The target is the PIN domain-containing nucleic acid-binding protein from Dehalogenimonas formicexedens.

Target sequence: MVLDTDLLSSFAWVNRADILCAMFSKNMVVPEEVLVELQRIQHIFEKIQKCVSDGHMGTVEFITGSPEATEYFLLVDSGIYGSGEAACMAYLKHHPGTMGSNNLADVFNYCQQNTRRLITTCDILLEACRISFITRATANSIWEGMIRKRRRLPSSTFDGYLALKGIVL

Starting minibinder sequence: MRRRRTRRERRRSRPATIRLLELAQAPEIDLEEIVRQARKVSLSALRNFIRYFGKRNKRVAEAGRAVLEELER

Predicted structure:
Amino acid sequence: MVLDTDLLSSFAWVNRADILCAMFSKNMVVPEEVLVELQRIQHIFEKIQKCVSDGHMGTVEFITGSPEATEYFLLVDSGIYGSGEAACMAYLKHHPGTMGSNNLADVFNYCQQNTRRLITTCDILLEACRISFITRATANSIWEGMIRKRRRLPSSTFDGYLALKGIVL
Amino acid sequence: MRRRRTRRERRRSRPATIRLLELAQAPEIDLEEIVRQARKVSLSALRNFIRYFGKRNKRVAEAGRAVLEELER
């Protein structure tokens, strides 16, 4: 999985990056450009950097002259994407994997054109409940915390999201 | 306003971005041409260019920084 800045920060803001590490340990890749964006808020960056240093997340730096680097620069130059989104998409154009992002309006067409799956913060919380890593009550608490940290979610509560999607746990 | 000029600048900046990447990897570094192309790319692309290629060449970093400062005035 390749995780963008907004998705990583959403879990970091509520001190629940452990969910990502528990579910996807050693199967996560974070581009250096995402780490650079996270550094805007030091305590958020430190929580993600701990996941990297603990070995749960890998990092990638694009090689100068590589097709990934060229694609990254062209995506950044377009002015449509943030650096973190552009890095994730450039990586996934040339490597198999799933994009973790909440900004579907910007990234959906690119992932579809390149036959890549997208997952959101909501998908991750739902799956964490399904595998019993967290309870439904805990998912609602995390969701509320994310809303209070001004993370954009499709419902005011996790229960509301389940109702919206017709999901029975 | 600047977003509208950005669209026109994007059309000019894609070839400039490609040339900038080529120039940075050339056997001989042509700083004058790098500066000319750097003025044509987006600020985000220029910042990333400096980060990627400035480690390898201090003069490229200095030239890129000078262009960035000029454009941000």
């Amino acid at each position: 999985m390749v995780l963008d800045t907004d998705l990583l920060s959403s879990f970091a803001w509520v001190n629940r990056a452990d969910i990502l590490c528990a579910m996807f340990s050693k199967n996560m890749v974070v581009p250096e450009e995402v780490l650079v964006e996270l550094q805007r808020i030091q305590h958020i960056f430190e929580k993600i950097q701990k996941c990297v240093s603990d070995g749960h997340m890998g990092t990638v730096e694009f090689i100068t002259g590589s097709p990934e680097a060229t694609e990254y620069f062209l995506l950044v130059d377009s002015g449509i994407y943030g650096s973190g989104e552009a890095a994730c998409m450039a990586y996934l154009k040339h490597h198999p994997g799933t994009m973790g992002s909440n900004n579907l309006a910007d990234v959906f067409n690119y992932c579809q054109q390149n036959t890549r799956r997208l997952i959101t913060t909501c998908d991750i919380l739902l799956e964490a409940c399904r595998i019993s890593f967290i309870t439904r009550a805990t998912a609602n608490s995390i969701w509320e915390g994310m809303i209070r940290k001004r993370r954009r979610l499709p419902s005011s509560t996790f229960d509301g999201y389940l109702a919206l999607k017709g999901i029975v746990l | 306003m600047r977003r509208r000029r950005t669209r026109r600048e994007r059309r000019r900046s894609r070839p400039a971005t490609i040339r900038l990447l080529e120039l940075a990897q050339a056997p001989e570094i042509d700083l004058e041409e790098i500066v000319r192309q750097a003025r044509k790319v987006s600020l985000s692309a220029l910042r990333n260019f400096i980060r990627y290629f400035g480690k390898r060449n201090k003069r490229v970093a200095e030239a890129g920084r000078a262009v960035l400062e000029e454009l941000e005035r």

None of these binders has been made or assayed, so every structure and every effect on binding is a prediction.

## Trial 1: p.Lys55His

The substitution p.Lys55His, in helix 3 of the binder, is disfavored by the calculation. Lys55 forms a salt bridge with Glu61 on a target loop. Histidine is shorter and mostly uncharged at neutral pH, so it is probably a poorer partner for that carboxylate, although the variant cannot be placed reliably enough to tell. The starting design remains the baseline.

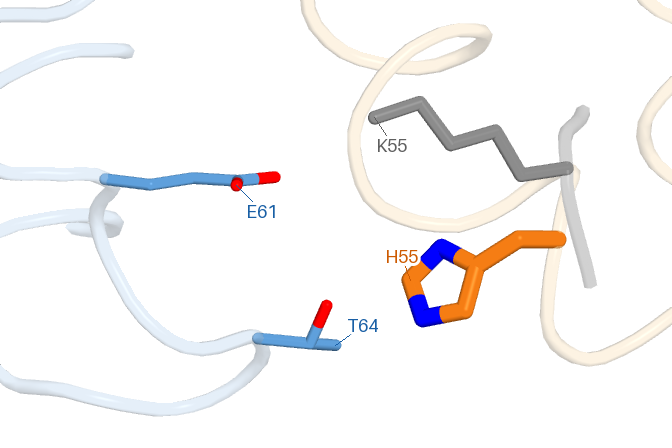
Binder substitution p.Lys55His beside target Glu61 and Thr64, with the old side chain gray, the new one orange and target residues blue. Only one of the repeated predictions is pictured each time, with dashes for its possible hydrogen bonds; only those that persist from model to model count as bonds in the text.

## Trial 2: p.Ser13Leu

The calculation disfavors p.Ser13Leu, in the binder's N-terminal loop. Ser13 hydrogen bonds to target Asp77, which a leucine side chain cannot do. Putting a bulky hydrocarbon beside a charged group may account for the result, but the new complex is too uncertain for its contacts to be read. Serine stays.

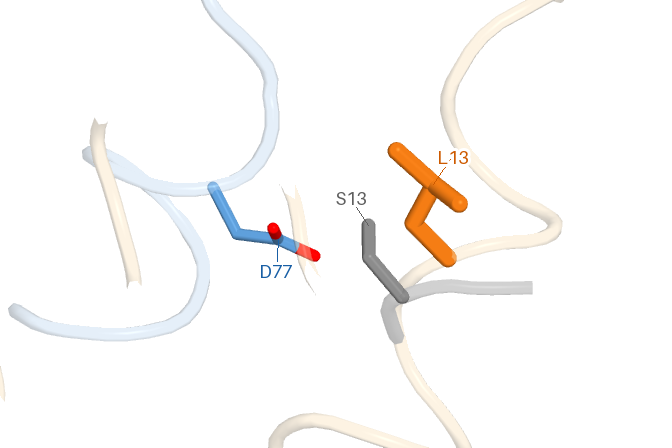
The p.Ser13Leu site with target Asp77.

## Trial 3: p.Ala66Glu

In binder helix 4, p.Ala66Glu is strongly favored by the calculation. Neither alanine nor glutamate makes a lasting contact with the target, and the differences appear elsewhere. Binder Arg5 gains a salt bridge to target Asp77, and binder Phe49 packs against target Phe73. Binder Asn48 shifts its packing from target Phe73 to Val76, while binder Tyr52 loses its hydrogen bond to target Glu33.

The effect is presumably indirect, perhaps through the way this arginine-rich binder holds its helices together, but the contacts do not establish a cause. The Glu66 design becomes the baseline.

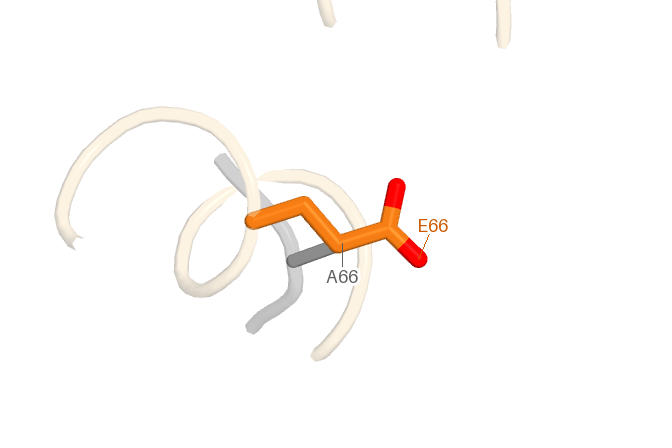
The p.Ala66Glu site, with no target residue near enough to draw.

## Trial 4: p.Glu62Ala

The calculation is indifferent to p.Glu62Ala, also in binder helix 4. The position has no persistent target contact with either side chain, so removing the carboxylate takes nothing directly from the interface. The baseline is unchanged.

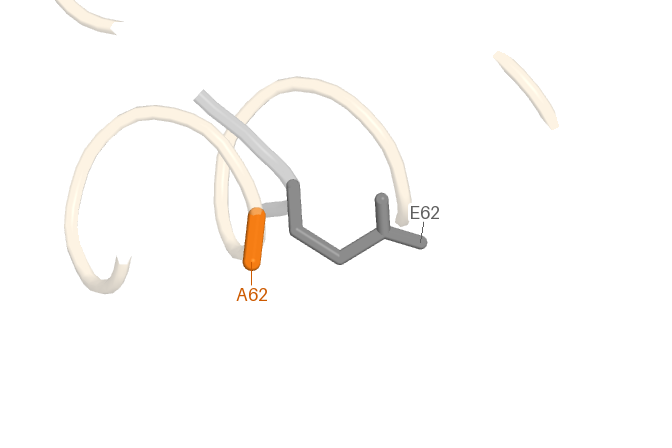
The p.Glu62Ala site, with no target residue in drawing range.

## Trial 5: p.Arg51Tyr

In helix 3 of the binder, p.Arg51Tyr is strongly disfavored. Arg51 forms a salt bridge with target Glu33, packs against target Val36 and hydrogen bonds to target Tyr72. Tyrosine only grazes Val36. The contacts gained in trial 3 also disappear, and new packing of binder Asn48 and Phe53 on target Phe73 does not compensate. A rigid, neutral ring seems a poor replacement for a flexible chain that offers both hydrocarbon surface and a charged tip. Arginine is retained.

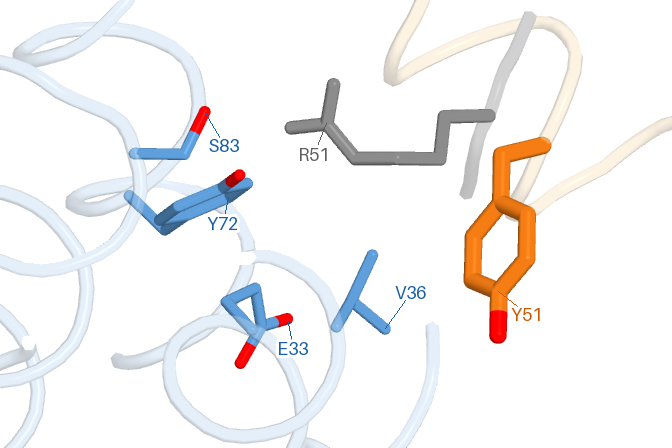
The p.Arg51Tyr site among target Glu33, Val36, Tyr72 and Ser83.

## Trial 6: p.Ile18Val

Shortening a side chain in binder helix 1 with p.Ile18Val is disfavored by the calculation. Both residues pack against target Leu74, but valine has one carbon fewer and may fill the space less well. The binder's loop picks up a salt bridge from Arg4 to target Asp106 and packing from Arg10 to target Ser78, without rescuing the design. Isoleucine stays.

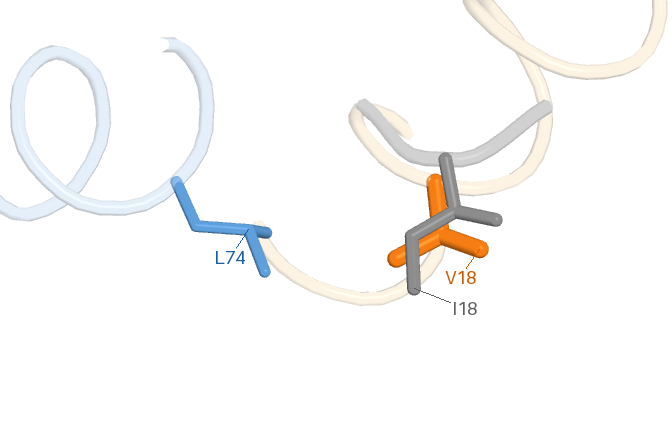
The p.Ile18Val site against target Leu74.

## Trial 7: p.Ser13Pro

The loop substitution p.Ser13Pro is strongly disfavored. The hydrogen bond from binder Ser13 to target Asp77 is lost, and proline finds no stable contact in its place. Binder Arg5 also releases Asp77, and binder Arg14 leaves target Leu74. Like leucine, proline lacks a hydroxyl, and its ring additionally restricts the backbone, which may explain the wider disturbance. The baseline keeps Ser13.

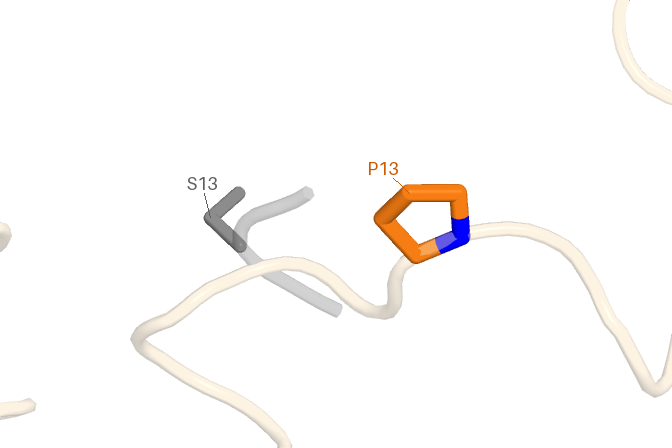
The p.Ser13Pro site, with the old binder overlaid on the new pose and no target residue close enough to show.

## Trial 8: p.Arg4Phe

Near the binder's N terminus, p.Arg4Phe is neither favored nor disfavored. Arg4 only brushes target Ile80, and phenylalanine makes no consistent contact. Neighboring Arg5 gains a hydrogen bond to the backbone of target Ser78. Such a large chemical change with so little effect suggests that position 4 contributes little, and the substitution is not carried forward.

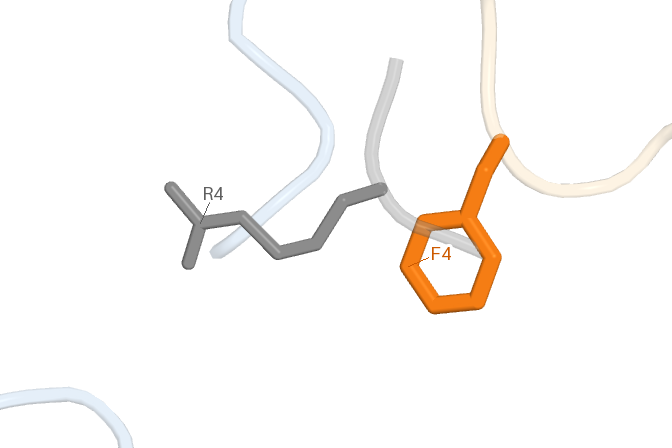
The p.Arg4Phe site after superposing the old binder on the new pose, with no target residue in range.

## Trial 9: p.Ala45Ser

The calculation rates p.Ala45Ser, in binder helix 3, about level with the baseline. Alanine packs against target Asp77, and serine keeps that packing while adding a hydrogen bond. Meanwhile, binder Ser42 loses its hydrogen bond to the backbone of the same aspartate. The exchange appears to bring no net benefit, and Ala45 stays.

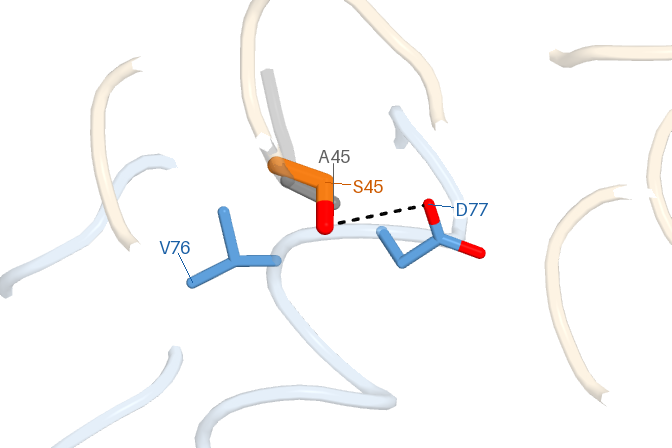
The p.Ala45Ser site beside target Val76 and Asp77.

## Trial 10: p.Arg2Ser

With p.Arg2Ser, the calculation shows no clear preference. Binder Arg2 packs against target Ile80, whereas the shorter serine has no regular partner. This contact at the tip of the loop seems dispensable, much like that of Arg4. The baseline stands.

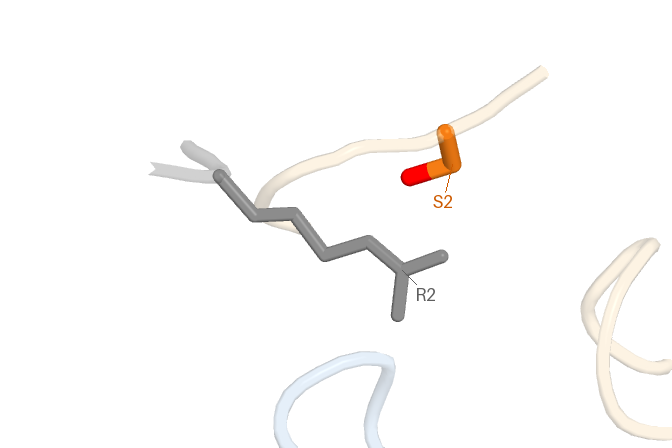
The p.Arg2Ser site, with the old binder laid over the new pose and no target residue near enough to include.

## Trial 11: p.Ser42Glu

The substitution p.Ser42Glu, in the loop before binder helix 3, is strongly disfavored by the calculation. Ser42 packs against target Asp77 and hydrogen bonds to it, with the backbones of both residues taking part. The variant has no dependable modelled position on the target. Glutamate would bring extra bulk and a negative charge right beside the aspartate, so crowding and repulsion are likely causes. Serine is kept.

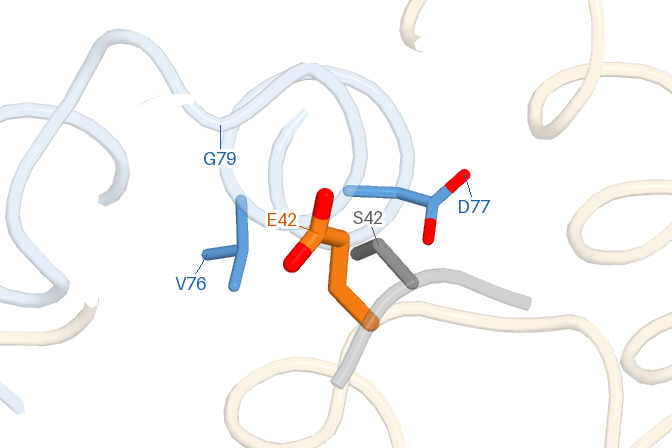
The p.Ser42Glu site with target Val76, Asp77 and Gly79.

## Trial 12: p.Thr17Ile

In binder helix 1, p.Thr17Ile is favored by the calculation. Threonine packs against target Phe73 and Leu74 and hydrogen bonds to target Asp77. Isoleucine packs against Phe73 and Asp77, giving up the hydrogen bond and the Leu74 contact. Binder Arg5 and Ser13 also lose their polar links to Asp77.

A larger nonpolar side chain plausibly covers the phenyl ring well enough to outweigh these losses. The result also shows that the Ser13 hydrogen bond is not required in every setting. Ile17 joins Glu66 in the new baseline.

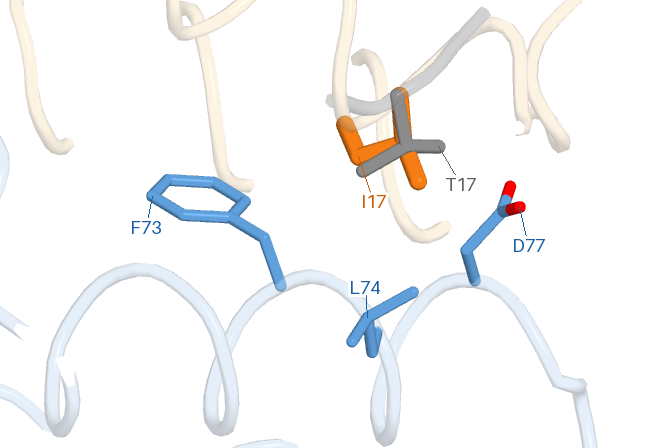
The p.Thr17Ile site facing target Phe73, Leu74 and Asp77.

## Trial 13: p.Tyr52Glu

The calculation strongly disfavors p.Tyr52Glu, in binder helix 3. In the current baseline, Tyr52 packs against target Phe73 and hydrogen bonds to the target loop, at the backbone of Phe62 and at both the backbone and side chain of Thr64. No trustworthy arrangement emerges for the variant. Glutamate lacks the ring and the hydroxyl, and its charge probably suits this partly nonpolar site poorly. Tyrosine stays.

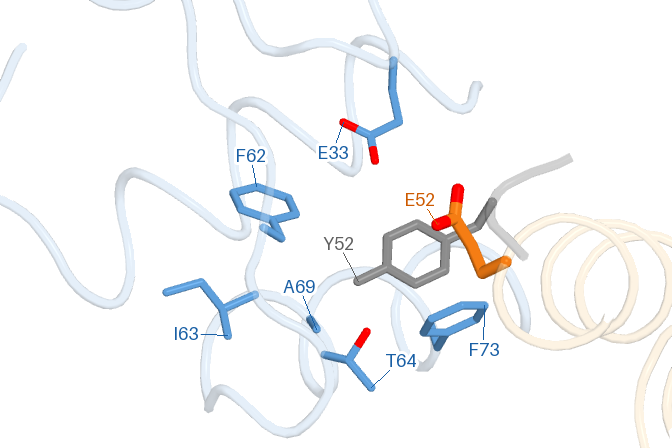
The p.Tyr52Glu site among target Glu33, Phe62, Ile63, Thr64, Ala69 and Phe73.

## Trial 14: p.Val41Ala

In the loop preceding binder helix 3, p.Val41Ala is disfavored. Valine makes only glancing contact with target Asp77, and alanine makes none that persists. So small a loss hardly explains the outcome, though valine may help to position its neighbor Ser42. The baseline retains Val41.

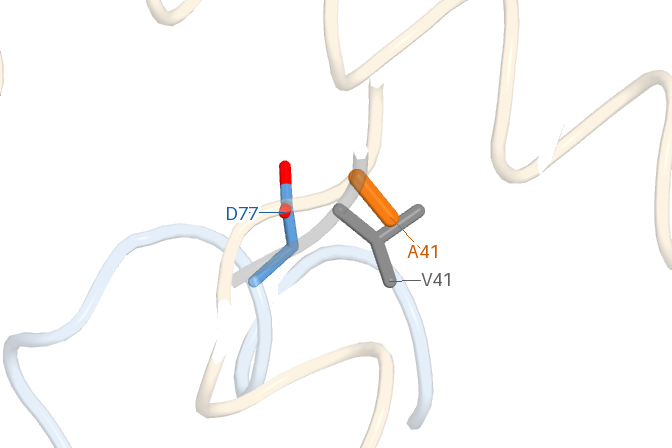
The p.Val41Ala site near target Asp77.

## Trial 15: p.Tyr52Leu

The helix 3 substitution p.Tyr52Leu is strongly disfavored by the calculation. Leucine preserves the packing on target Phe73 but cannot make tyrosine's hydrogen bonds to target Phe62 and Thr64. Binder Ile18, Asn48 and Arg56 also lose contacts with target Leu74, Val76 and Glu32, respectively. Binder Arg5 regains its salt bridge to target Asp77, yet the design still fares poorly. Nonpolar packing alone appears insufficient at position 52, and leucine is not adopted.

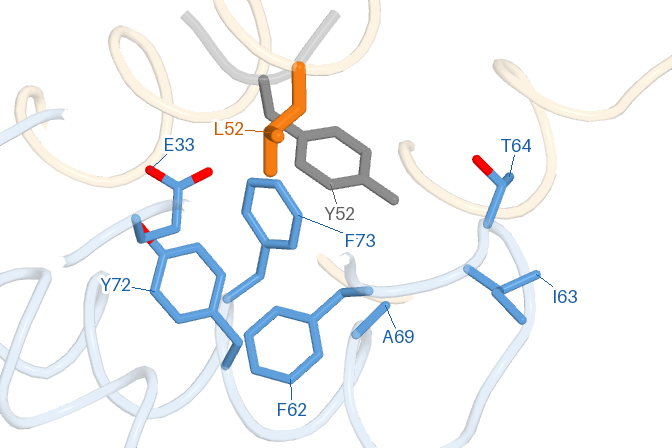
The p.Tyr52Leu site with target Glu33, Phe62, Ile63, Thr64, Ala69, Tyr72 and Phe73.

## Trial 16: p.Ser44Ala

Near the start of binder helix 3, p.Ser44Ala is strongly disfavored. Serine and alanine both make only light contact with target Val76, but the binder shifts on the target. Binder Tyr52 loses its hydrogen bond to the backbone of target Phe62, and binder Ile18 and Asn48 leave target Leu74 and Val76. New contacts from binder Ser13, Arg14 and Ile17 do not make up for this. The direct contact cannot explain the effect, although the hydroxyl might steady the beginning of the helix. Ser44 stays.

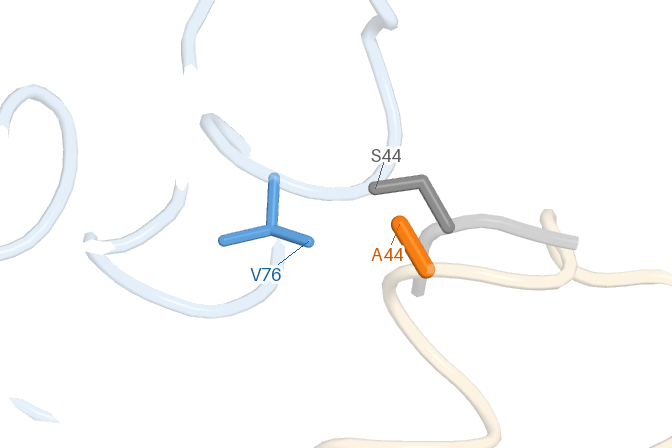
The p.Ser44Ala site next to target Val76.

## Trial 17: p.Tyr52His

The calculation also weighs p.Tyr52His, and strongly disfavors it. Histidine still packs against target Phe73, but the hydrogen bonds to target Phe62 and Thr64 vanish. As with leucine, binder Ile18 leaves target Leu74 and binder Arg56 loses its salt bridge to target Glu32. Although histidine is both aromatic and polar, it is probably too short to reach the loop. All the replacements tried suggest that this site needs tyrosine's combination of ring, length and hydroxyl, so the baseline is unchanged.

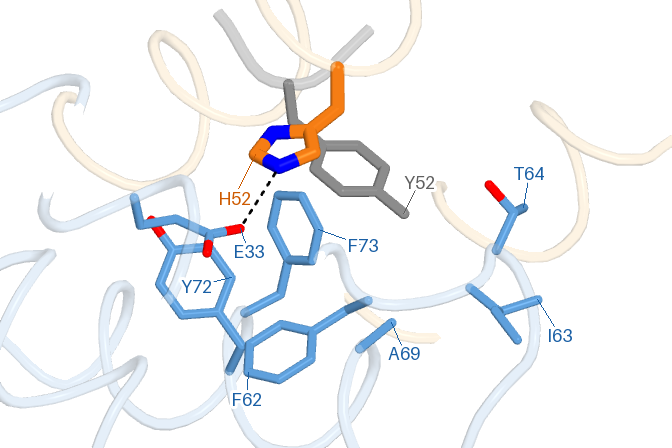
The p.Tyr52His site surrounded by target Glu33, Phe62, Ile63, Thr64, Ala69, Tyr72 and Phe73.

## Trial 18: p.Ser44Thr

For p.Ser44Thr, in binder helix 3, the calculated result is essentially unchanged. Threonine turns serine's light touch on target Val76 into fuller packing. Binder Ile17 gains contact with target Leu74, and binder Asn48 hydrogen bonds to target Ser83. These additions bring no clear advantage, so serine remains. That threonine is tolerated while alanine is not supports a role for the hydroxyl.

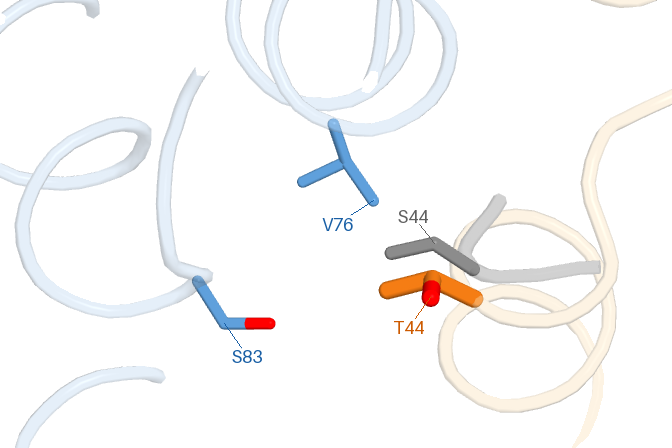
The p.Ser44Thr site with target Val76 and Ser83.

## The resulting design and what the target wants

The best design carries p.Thr17Ile/p.Ala66Glu. It is strongly favored over the starting design, and its interface is modelled with confidence.

Final sequence: MRRRRTRRERRRSRPAIIRLLELAQAPEIDLEEIVRQARKVSLSALRNFIRYFGKRNKRVAEAGREVLEELER

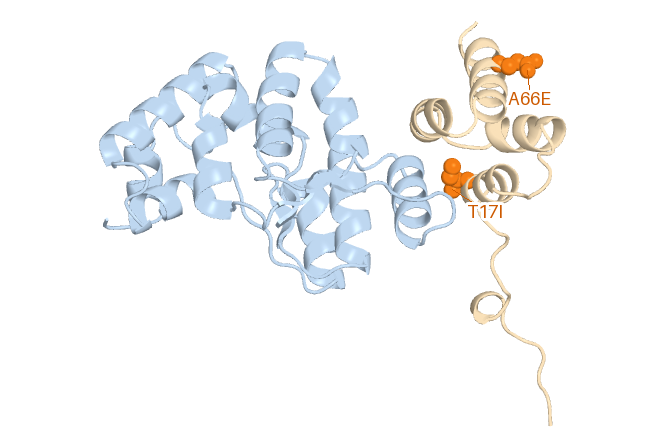
The whole final complex, with the target pale blue, the binder pale orange and the side chains changed by p.Thr17Ile/p.Ala66Glu as orange spheres.

The predictions favor nonpolar coverage of target Phe73 and Leu74 by binder helix 1. Isoleucine is preferred to threonine at position 17 and to valine at position 18. Binder Leu21 also packs on Phe73, though it was never varied.

From binder helix 3, they favor tyrosine at position 52, bridging target Phe73 and the loop at Phe62 and Thr64. Arginine is preferred to tyrosine at position 51, even though in the final model it packs on target Val36 near the like charge of target Arg40. Lysine at position 55 is preferred to histidine in the starting design, while in the final model binder Arg56 supplies the salt bridges to target Glu32 and Glu61.

Around target Val76 and Asp77, small residues suit the binder: serine at 42, serine or threonine at 44, and alanine or serine at 45. Binder Val41 and Glu66 are also favored, for reasons their contacts leave unclear, whereas positions 2, 4 and 62 tolerate the changes tried.

The predictions argue against an acidic residue at position 42, leucine or proline at 13, loss of the hydroxyl at 44, and glutamate, leucine or histidine at 52. Extra contacts from the N-terminal arginines do not appear to compensate for disturbing the helical interface.